Minibinder mutations against bacterial ribosomal protein uL23

The binder covers a strand near the N-terminus of uL23, a protein of the large ribosomal subunit, and a neighboring nonpolar patch at its C-terminus. All structures and outcomes here are computational predictions, untested by experiment.

Target sequence: MKDPRQVLRTLLISEKSLASRAKNNDYVFEVDRNANKIDIKNAIEKLYNVKVEKVMTMNNPGKQRRMGRYRPGYTPEWKKAIVKLAKDQKIQEFENL

Starting binder, 84 residues: HDEEEERLLRRIYRRLARDVLRRLGIKAGEPRVYKKGDTYYIEFDGRYMRVKDRGDYTVLYYYSKRPIPIIVDLKDNIIRVRLQ

The predicted pose of the binder on its target:
Amino acid sequence: MKDPRQVLRTLLISEKSLASRAKNNDYVFEVDRNANKIDIKNAIEKLYNVKVEKVMTMNNPGKQRRMGRYRPGYTPEWKKAIVKLAKDQKIQEFENL
Amino acid sequence: HDEEEERLLRRIYRRLARDVLRRLGIKAGEPRVYKKGDTYYIEFDGRYMRVKDRGDYTVLYYYSKRPIPIIVDLKDNIIRVRLQ
């Protein structure tokens, strides 16, 4: 099993992700590019003691920042995970930061 | 720079802190911004964040049990909370 701290990189918080959390009980993360759905499920369950119902992953394209025209793509491609928790479970660490 | 720049930065960081605290679900009183040396800090309810400006984004180091970097990219309307 991969080290859970090497799998999960950041929690993504936007108006869209907060609405989805309220509606669908899911959380949005940036994860290790090489992590699969099983790695992600295990990491979240181990770190936060919750039960994961479903993991969806997708690759987001990199973004070029406004810092210049001669740079290669500045923001590298990254893997996004949407993680739905079992009913009535929440990650308390993210509710009271 | 001078007092006007500091006053502007304090206003900017106070507004940023309010937005970040709201989005993170942290209920807190009005944040206060203060400068210590060359570094700005945001204090709220006995807790604080250290501000680090990276040009096109801002990092807030939230000091709870350990420093938690919060990357604020207002251009994309996204806050990233590092989990390590």

At the start, the binder's sixth strand pairs with target Arg9, Leu11 and Ile13, while binder Leu24, Ile26 and Tyr62 gather around target Leu97. Each candidate mutates the template, meaning the best design so far. Mutated residues always belong to the binder.

The first candidate is Arg47Ile+Tyr62Met+Arg80Leu. Arg47 grazes target Leu97, Tyr62 packs against that leucine and hydrogen-bonds to its backbone, and Arg80 rests on target Leu12. Following these mutations, predicted binding is sharply reduced. No reliable pose emerges. Methionine lacks tyrosine's hydroxyl, but any of the three changes could be responsible.

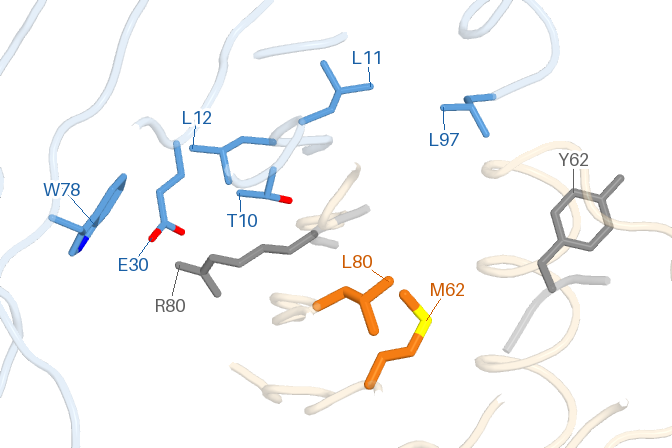
Arg80Leu and Tyr62Met near target Leu12, Glu30 and Leu97, with old side chains gray, new ones orange and target residues blue. These views use one predicted model apiece and draw its polar contacts as dashes; some don't hold up in repeat predictions, and the text doesn't count them.

Asp73Arg+Ile79Leu changes a fifth-strand aspartate with no stable target contact and a sixth-strand isoleucine whose backbone pairs with target Ile13. Given this pair, the variant is expected to fall far short of the template in binding. Its placement is uncertain, and the charge reversal cannot be separated here from the subtler change in shape.

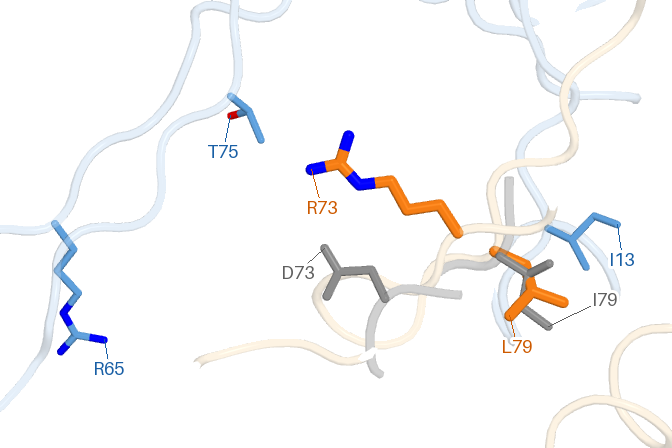
Ile79Leu and Asp73Arg with target Ile13, Arg65 and Thr75.

Ile12Arg+Thr58Ile+Ile68Val alters the first helix and the fourth and fifth strands, at positions without lasting target contacts. The combination is expected to improve binding, and it becomes the template. The new residues make no steady contacts either, although binder Asp73 gains a salt bridge to target Lys63. The benefit may be indirect and belongs to the set as a whole.

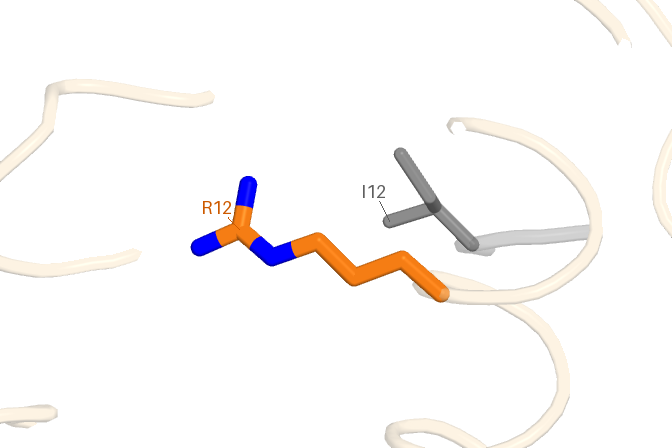
Ile12Arg, with no target residue near enough to draw.

Leu83Phe replaces a sixth-strand leucine that pairs with the backbone of target Arg9 and packs against target Arg9, Thr10, Phe29 and Phe94. Computed against the template, the outcome is strongly negative for binding. Of those partners, the ring keeps only Phe94, and binder Gln84 leaves target Arg5. New contacts from binder Arg80 and Val81 do not compensate. The site probably accommodates leucine better than a broad, rigid ring.

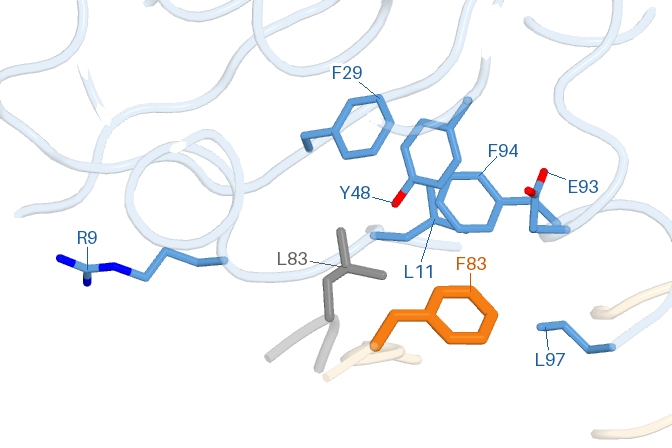
Leu83Phe among target Arg9, Phe29, Tyr48 and Phe94.

Ile78Gln changes a sixth-strand residue that only brushes target Leu12, Ile13 and Ser14. After this mutation, the binder is predicted to hold the target more loosely than the template does. Glutamine adds a hydrogen bond to the backbone of target Ile13, while the bridge from binder Asp73 disappears. The new bond may not repay the loss of a branched side chain that favors strands.

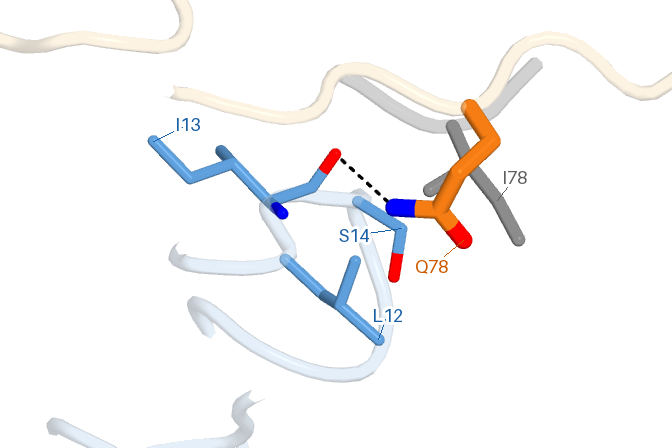
Ile78Gln beside target Leu12, Ile13 and Ser14.

In Tyr57Asp+Tyr62Ile+Leu83Trp, Tyr57 has no regular partner, Tyr62 holds target Leu97, and Leu83 sits against target Phe29 and Phe94. Following these mutations, modelled binding is greatly reduced. Asp57 finds no partner, Ile62 loses Leu97, and Trp83 packs on target Leu11, Tyr48 and Phe94 without the backbone bond to Arg9. This fits a size limit at position 83, though the loss at 62 may also matter.

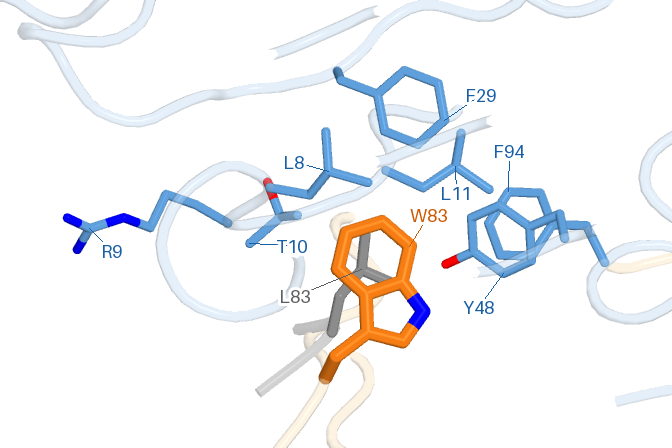
Leu83Trp among target Leu11, Phe29, Tyr48 and Phe94.

Arg22Asn+Ile71Trp+Val81Ser replaces a helix arginine bridged to target Glu15, an isoleucine with no consistent target contact, and a valine paired with the backbone of target Leu11. Given these changes, the variant is expected to bind far less well than the template. It has no dependable pose. Asparagine cannot form the salt bridge and serine favors strands less than valine, so several causes are plausible.

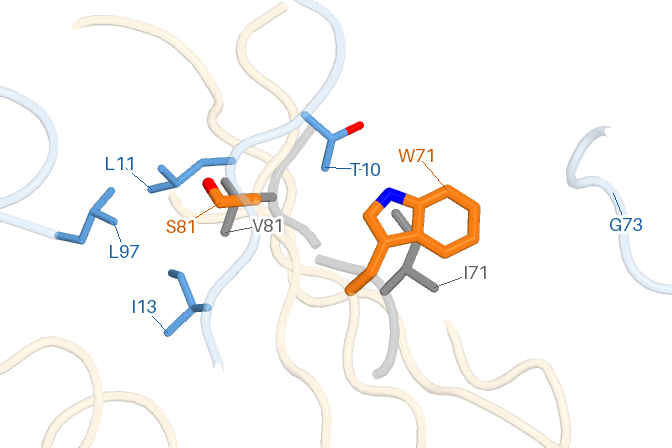
Val81Ser and Ile71Trp with target Thr10, Leu11, Ile13 and Leu97.

Tyr57Trp enlarges a fourth-strand residue that has no steady hold on the target. It is expected to leave binding about as it is, and is not kept. Tryptophan reaches target Met67, but the salt bridges from binder Arg22 and Asp73 are lost, which may cancel the gain.

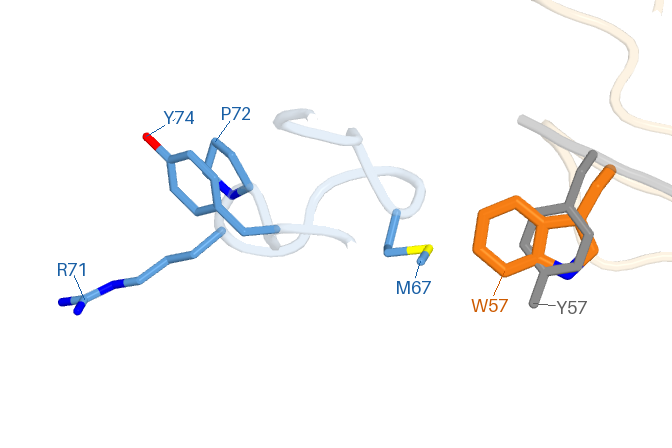
Tyr57Trp near target Met67, Arg71, Pro72 and Tyr74.

Leu24Trp+Tyr57Arg changes the helix leucine that rests on target Leu97, along with the partnerless Tyr57. The computed outcome relative to the template is heavily negative for binding. No convincing complex forms. Tryptophan may crowd the space beside Leu97, though the added arginine could contribute.

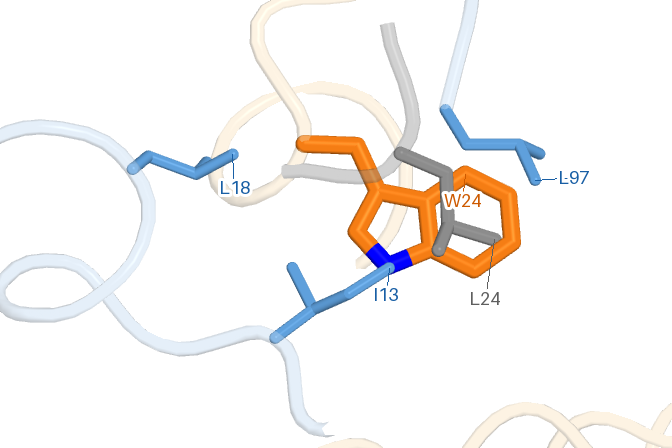
Leu24Trp near target Ile13, Leu18 and Leu97.

Ile79Leu now appears alone, at the position paired with the backbone of target Ile13. After this mutation, the binder is predicted to grip the target more tightly, and the candidate becomes the template. Leucine keeps the backbone bond and adds packing on Ile13, probably because it branches farther from the main chain. The gain comes despite losing binder Asp73's salt bridge. This casts suspicion on Asp73Arg in the earlier pair, although that template differed.

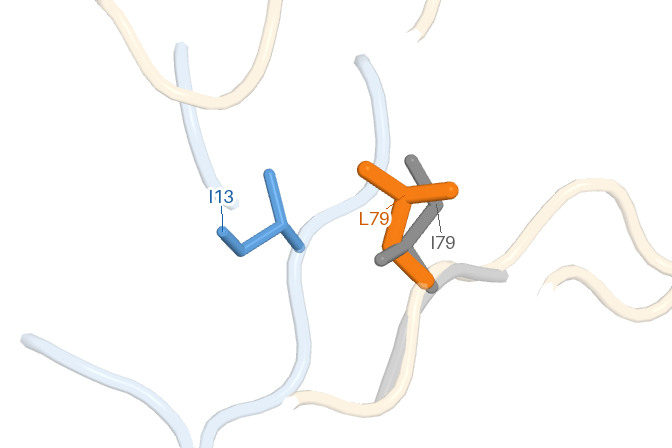
Ile79Leu beside target Ile13.

In Leu24Val+Gly25Ala+Arg82Phe, Leu24 contacts target Leu97, the loop residue Gly25 skims target Glu95, and Arg82 lies on target Thr10. Following these mutations, predicted binding is essentially unaltered, so the template stays. Val24 packs on target Ile13 and Leu97, Ala25 on Glu95 and Phe82 on Thr10, while binder Arg80 gains a bridge to target Glu30. A smaller aliphatic residue seems acceptable at 24, at least in this company.

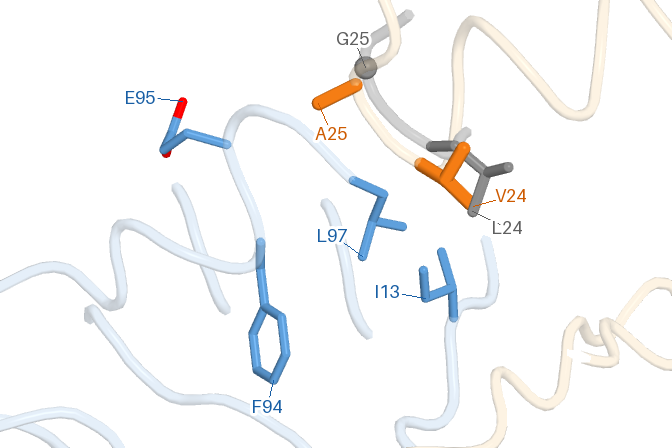
Leu24Val and Gly25Ala with target Ile13, Phe94, Glu95 and Leu97.

Leu24Val+Tyr62Asp+Arg80Pro changes two residues that touch target Leu97 and one that lies on target Leu12. Given this set, the variant is expected to trail the template badly in binding. Its position on the target is unresolved. Since Val24 was tolerated before, the likelier causes are a charge beside Leu97 and a proline distorting the pairing strand.

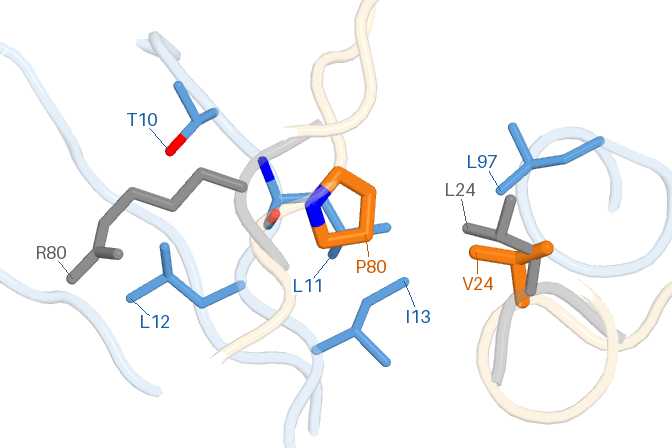
Arg80Pro and Leu24Val laid onto the template's pose, with target Leu12, Ile13 and Leu97.

Leu24Asp+Asp56Trp+Leu79Ile replaces the leucines packed on target Leu97 and Ile13, plus a loop aspartate with no stable partner. The combination is expected to weaken binding severely, and no trustworthy pose is found. Earlier templates docked with Ile79, so that reversal seems insufficient as an explanation. Charge at the nonpolar position 24 is a stronger suspect.

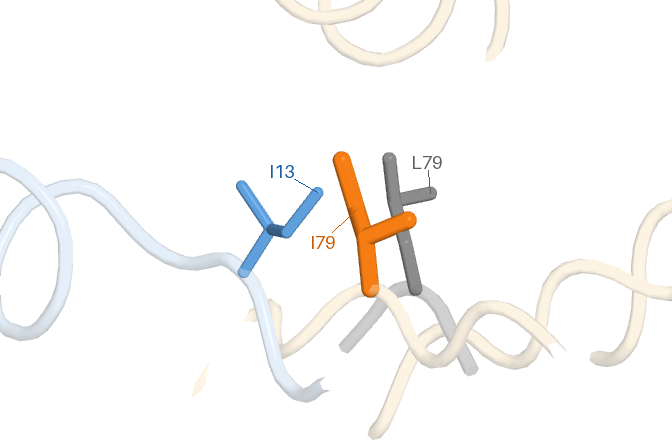
Leu79Ile next to target Ile13.

Leu24Lys changes only the helix leucine that meets target Leu97. Computed against the template, the result is very unfavorable for binding. The binder has no well-defined placement, plausibly because burying a charged amine against nonpolar target surface is costly.

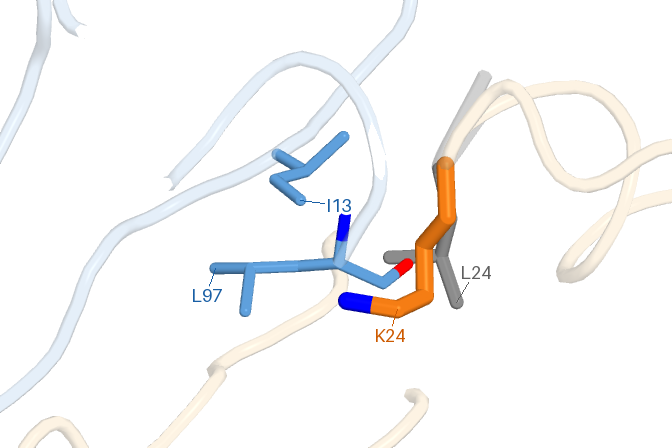
Leu24Lys near target Ile13 and Leu97.

Asn77Phe+Leu79Val+Leu83Gln lies entirely in the sixth strand, where Asn77 lightly touches target Ile13 and Ser14, Leu79 packs on Ile13, and Leu83 meets target Phe29 and Phe94. After these mutations, the predicted hold is much looser than the template's. No pose is credible. Shortening one leucine and making the other polar may weaken both ends of the strand, but neither effect is isolated.

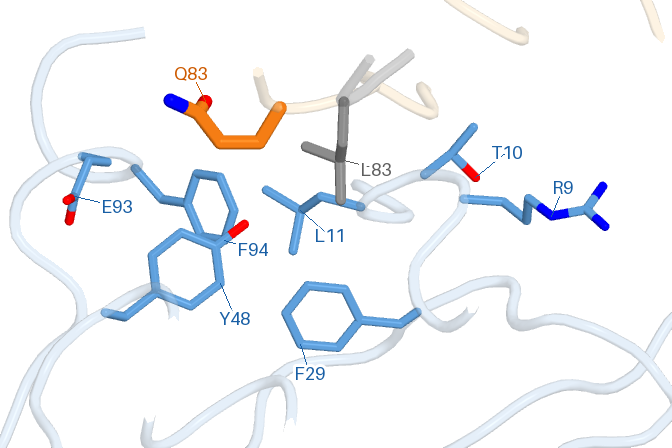
Leu83Gln among target Arg9, Phe29, Tyr48 and Phe94.

Leu24Tyr puts an aromatic ring where leucine contacts target Leu97. Following this mutation, modelled binding is drastically reduced, and docking is uncertain. Together with the lysine and valine results, this suggests that position 24 needs a compact side chain as well as a nonpolar one.

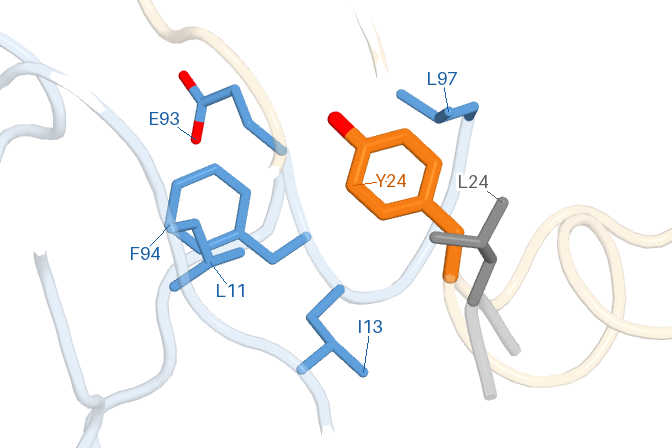
Leu24Tyr near target Ile13, Phe94 and Leu97.

Leu79Ala+Gln84Asn shortens the residue packed on target Ile13 and the terminal residue resting on target Arg5. Given both, the variant is expected to bind much more weakly than the template. Ala79 keeps its backbone bond but loses the packing, and Asn84 hardly reaches Arg5. Strand pairing apparently needs support from side chains, though the two losses cannot be weighed separately.

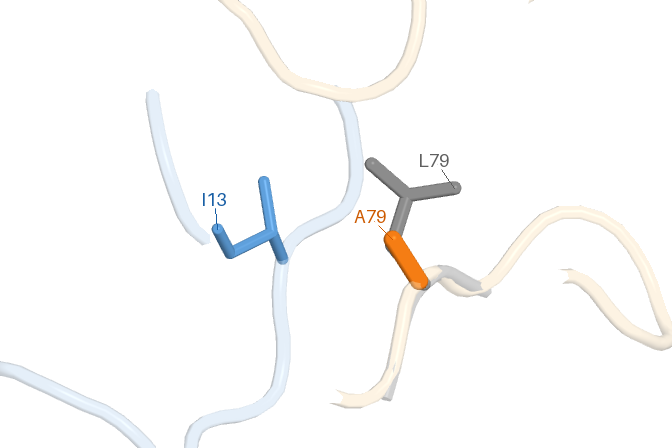
Leu79Ala beside target Ile13.

Pro69Glu+Arg82Gln replaces a fifth-strand proline with no sustained target contact and the arginine lying on target Thr10. The pair is expected to improve binding greatly, and it becomes the template. Glu69 has no steady partner and Gln82 only grazes target Arg9 and Thr10, but the pose shifts. Binder Arg80 gains packing on target Thr10, Val81 on Ile13 and Leu83 on Glu93. Binder Tyr62 loses its hydrogen bond, and Leu83 lets go of target Arg9. Removing proline may relax the sheet, and reduced positive charge may suit the nearby target arginines, but neither mutation is tested alone.

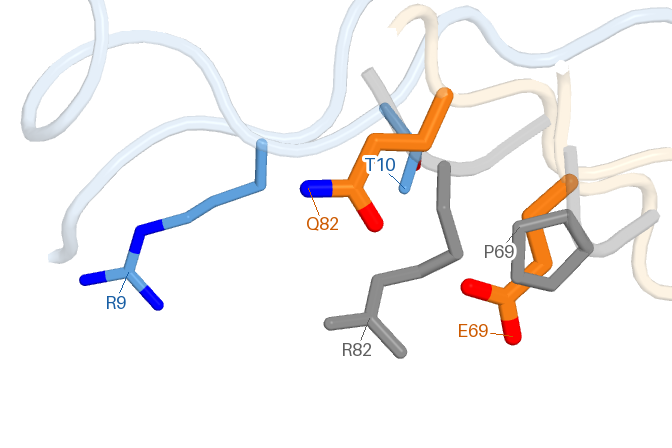
Arg82Gln and Pro69Glu with target Arg9 and Thr10.

Asp76Lys reverses the charge of a loop residue bridged to target Lys63. After this mutation, the binder is predicted to hold on about as tightly as the template, which is retained. Lys76 has no stable contact, suggesting that this bridge adds little, perhaps because it is exposed to water.

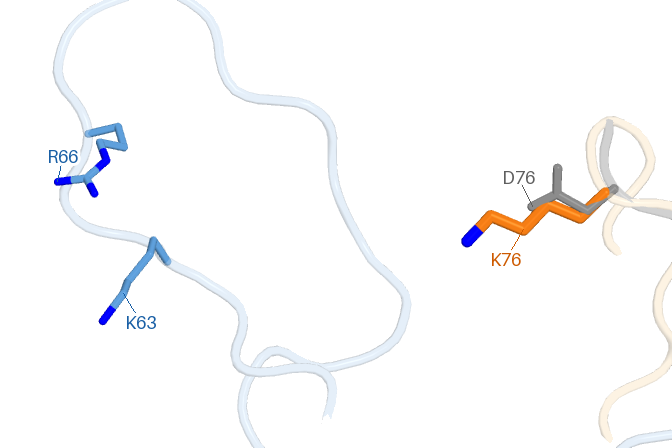
Asp76Lys near target Lys63 and Arg66.

The best design carries Ile12Arg+Thr58Ile+Ile68Val+Pro69Glu+Ile79Leu+Arg82Gln. It has a confidently modelled interface and is predicted to bind far better than the starting binder.

Final binder: HDEEEERLLRRRYRRLARDVLRRLGIKAGEPRVYKKGDTYYIEFDGRYMRVKDRGDYIVLYYYSKRPVEIIVDLKDNILRVQLQ

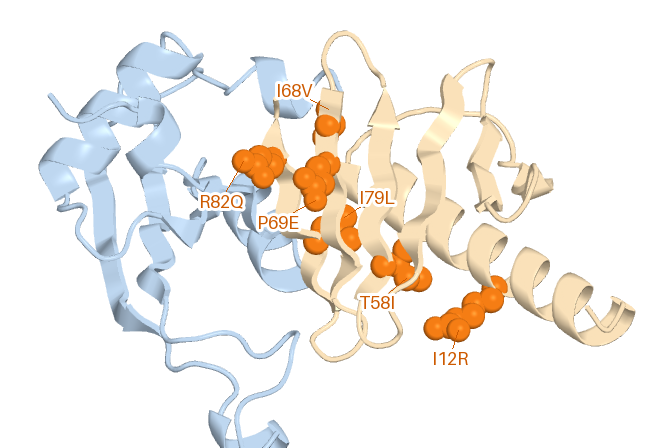
The final complex, with the target pale blue, the binder pale orange and side chains that differ from the start as orange spheres.

The predictions favor a binder strand that pairs with target Leu11 and Ile13 and backs those bonds with aliphatic side chains. Leucine at binder position 79 and valine at 81 both pack on Ile13, leucine at 83 meets target Glu93 and Phe94, and isoleucine is preferred to glutamine at 78. Target Leu97 is surrounded by binder Leu24, Ile26, Tyr62 and Val68, with position 24 best kept compact and nonpolar. Around this core, binder Arg22 and Arg23 bridge to target Glu15, and Arg80 to target Glu30, though their individual value is untested. Glu69 and Gln82 are favored as a pair, whereas the bridges to target Lys63 appear dispensable.

The models argue against charged or aromatic residues at 24 and large rings at 83. With less certainty, because these changes came in combinations, they also discourage replacing Tyr62, shortening Leu79, or putting proline in the pairing strand.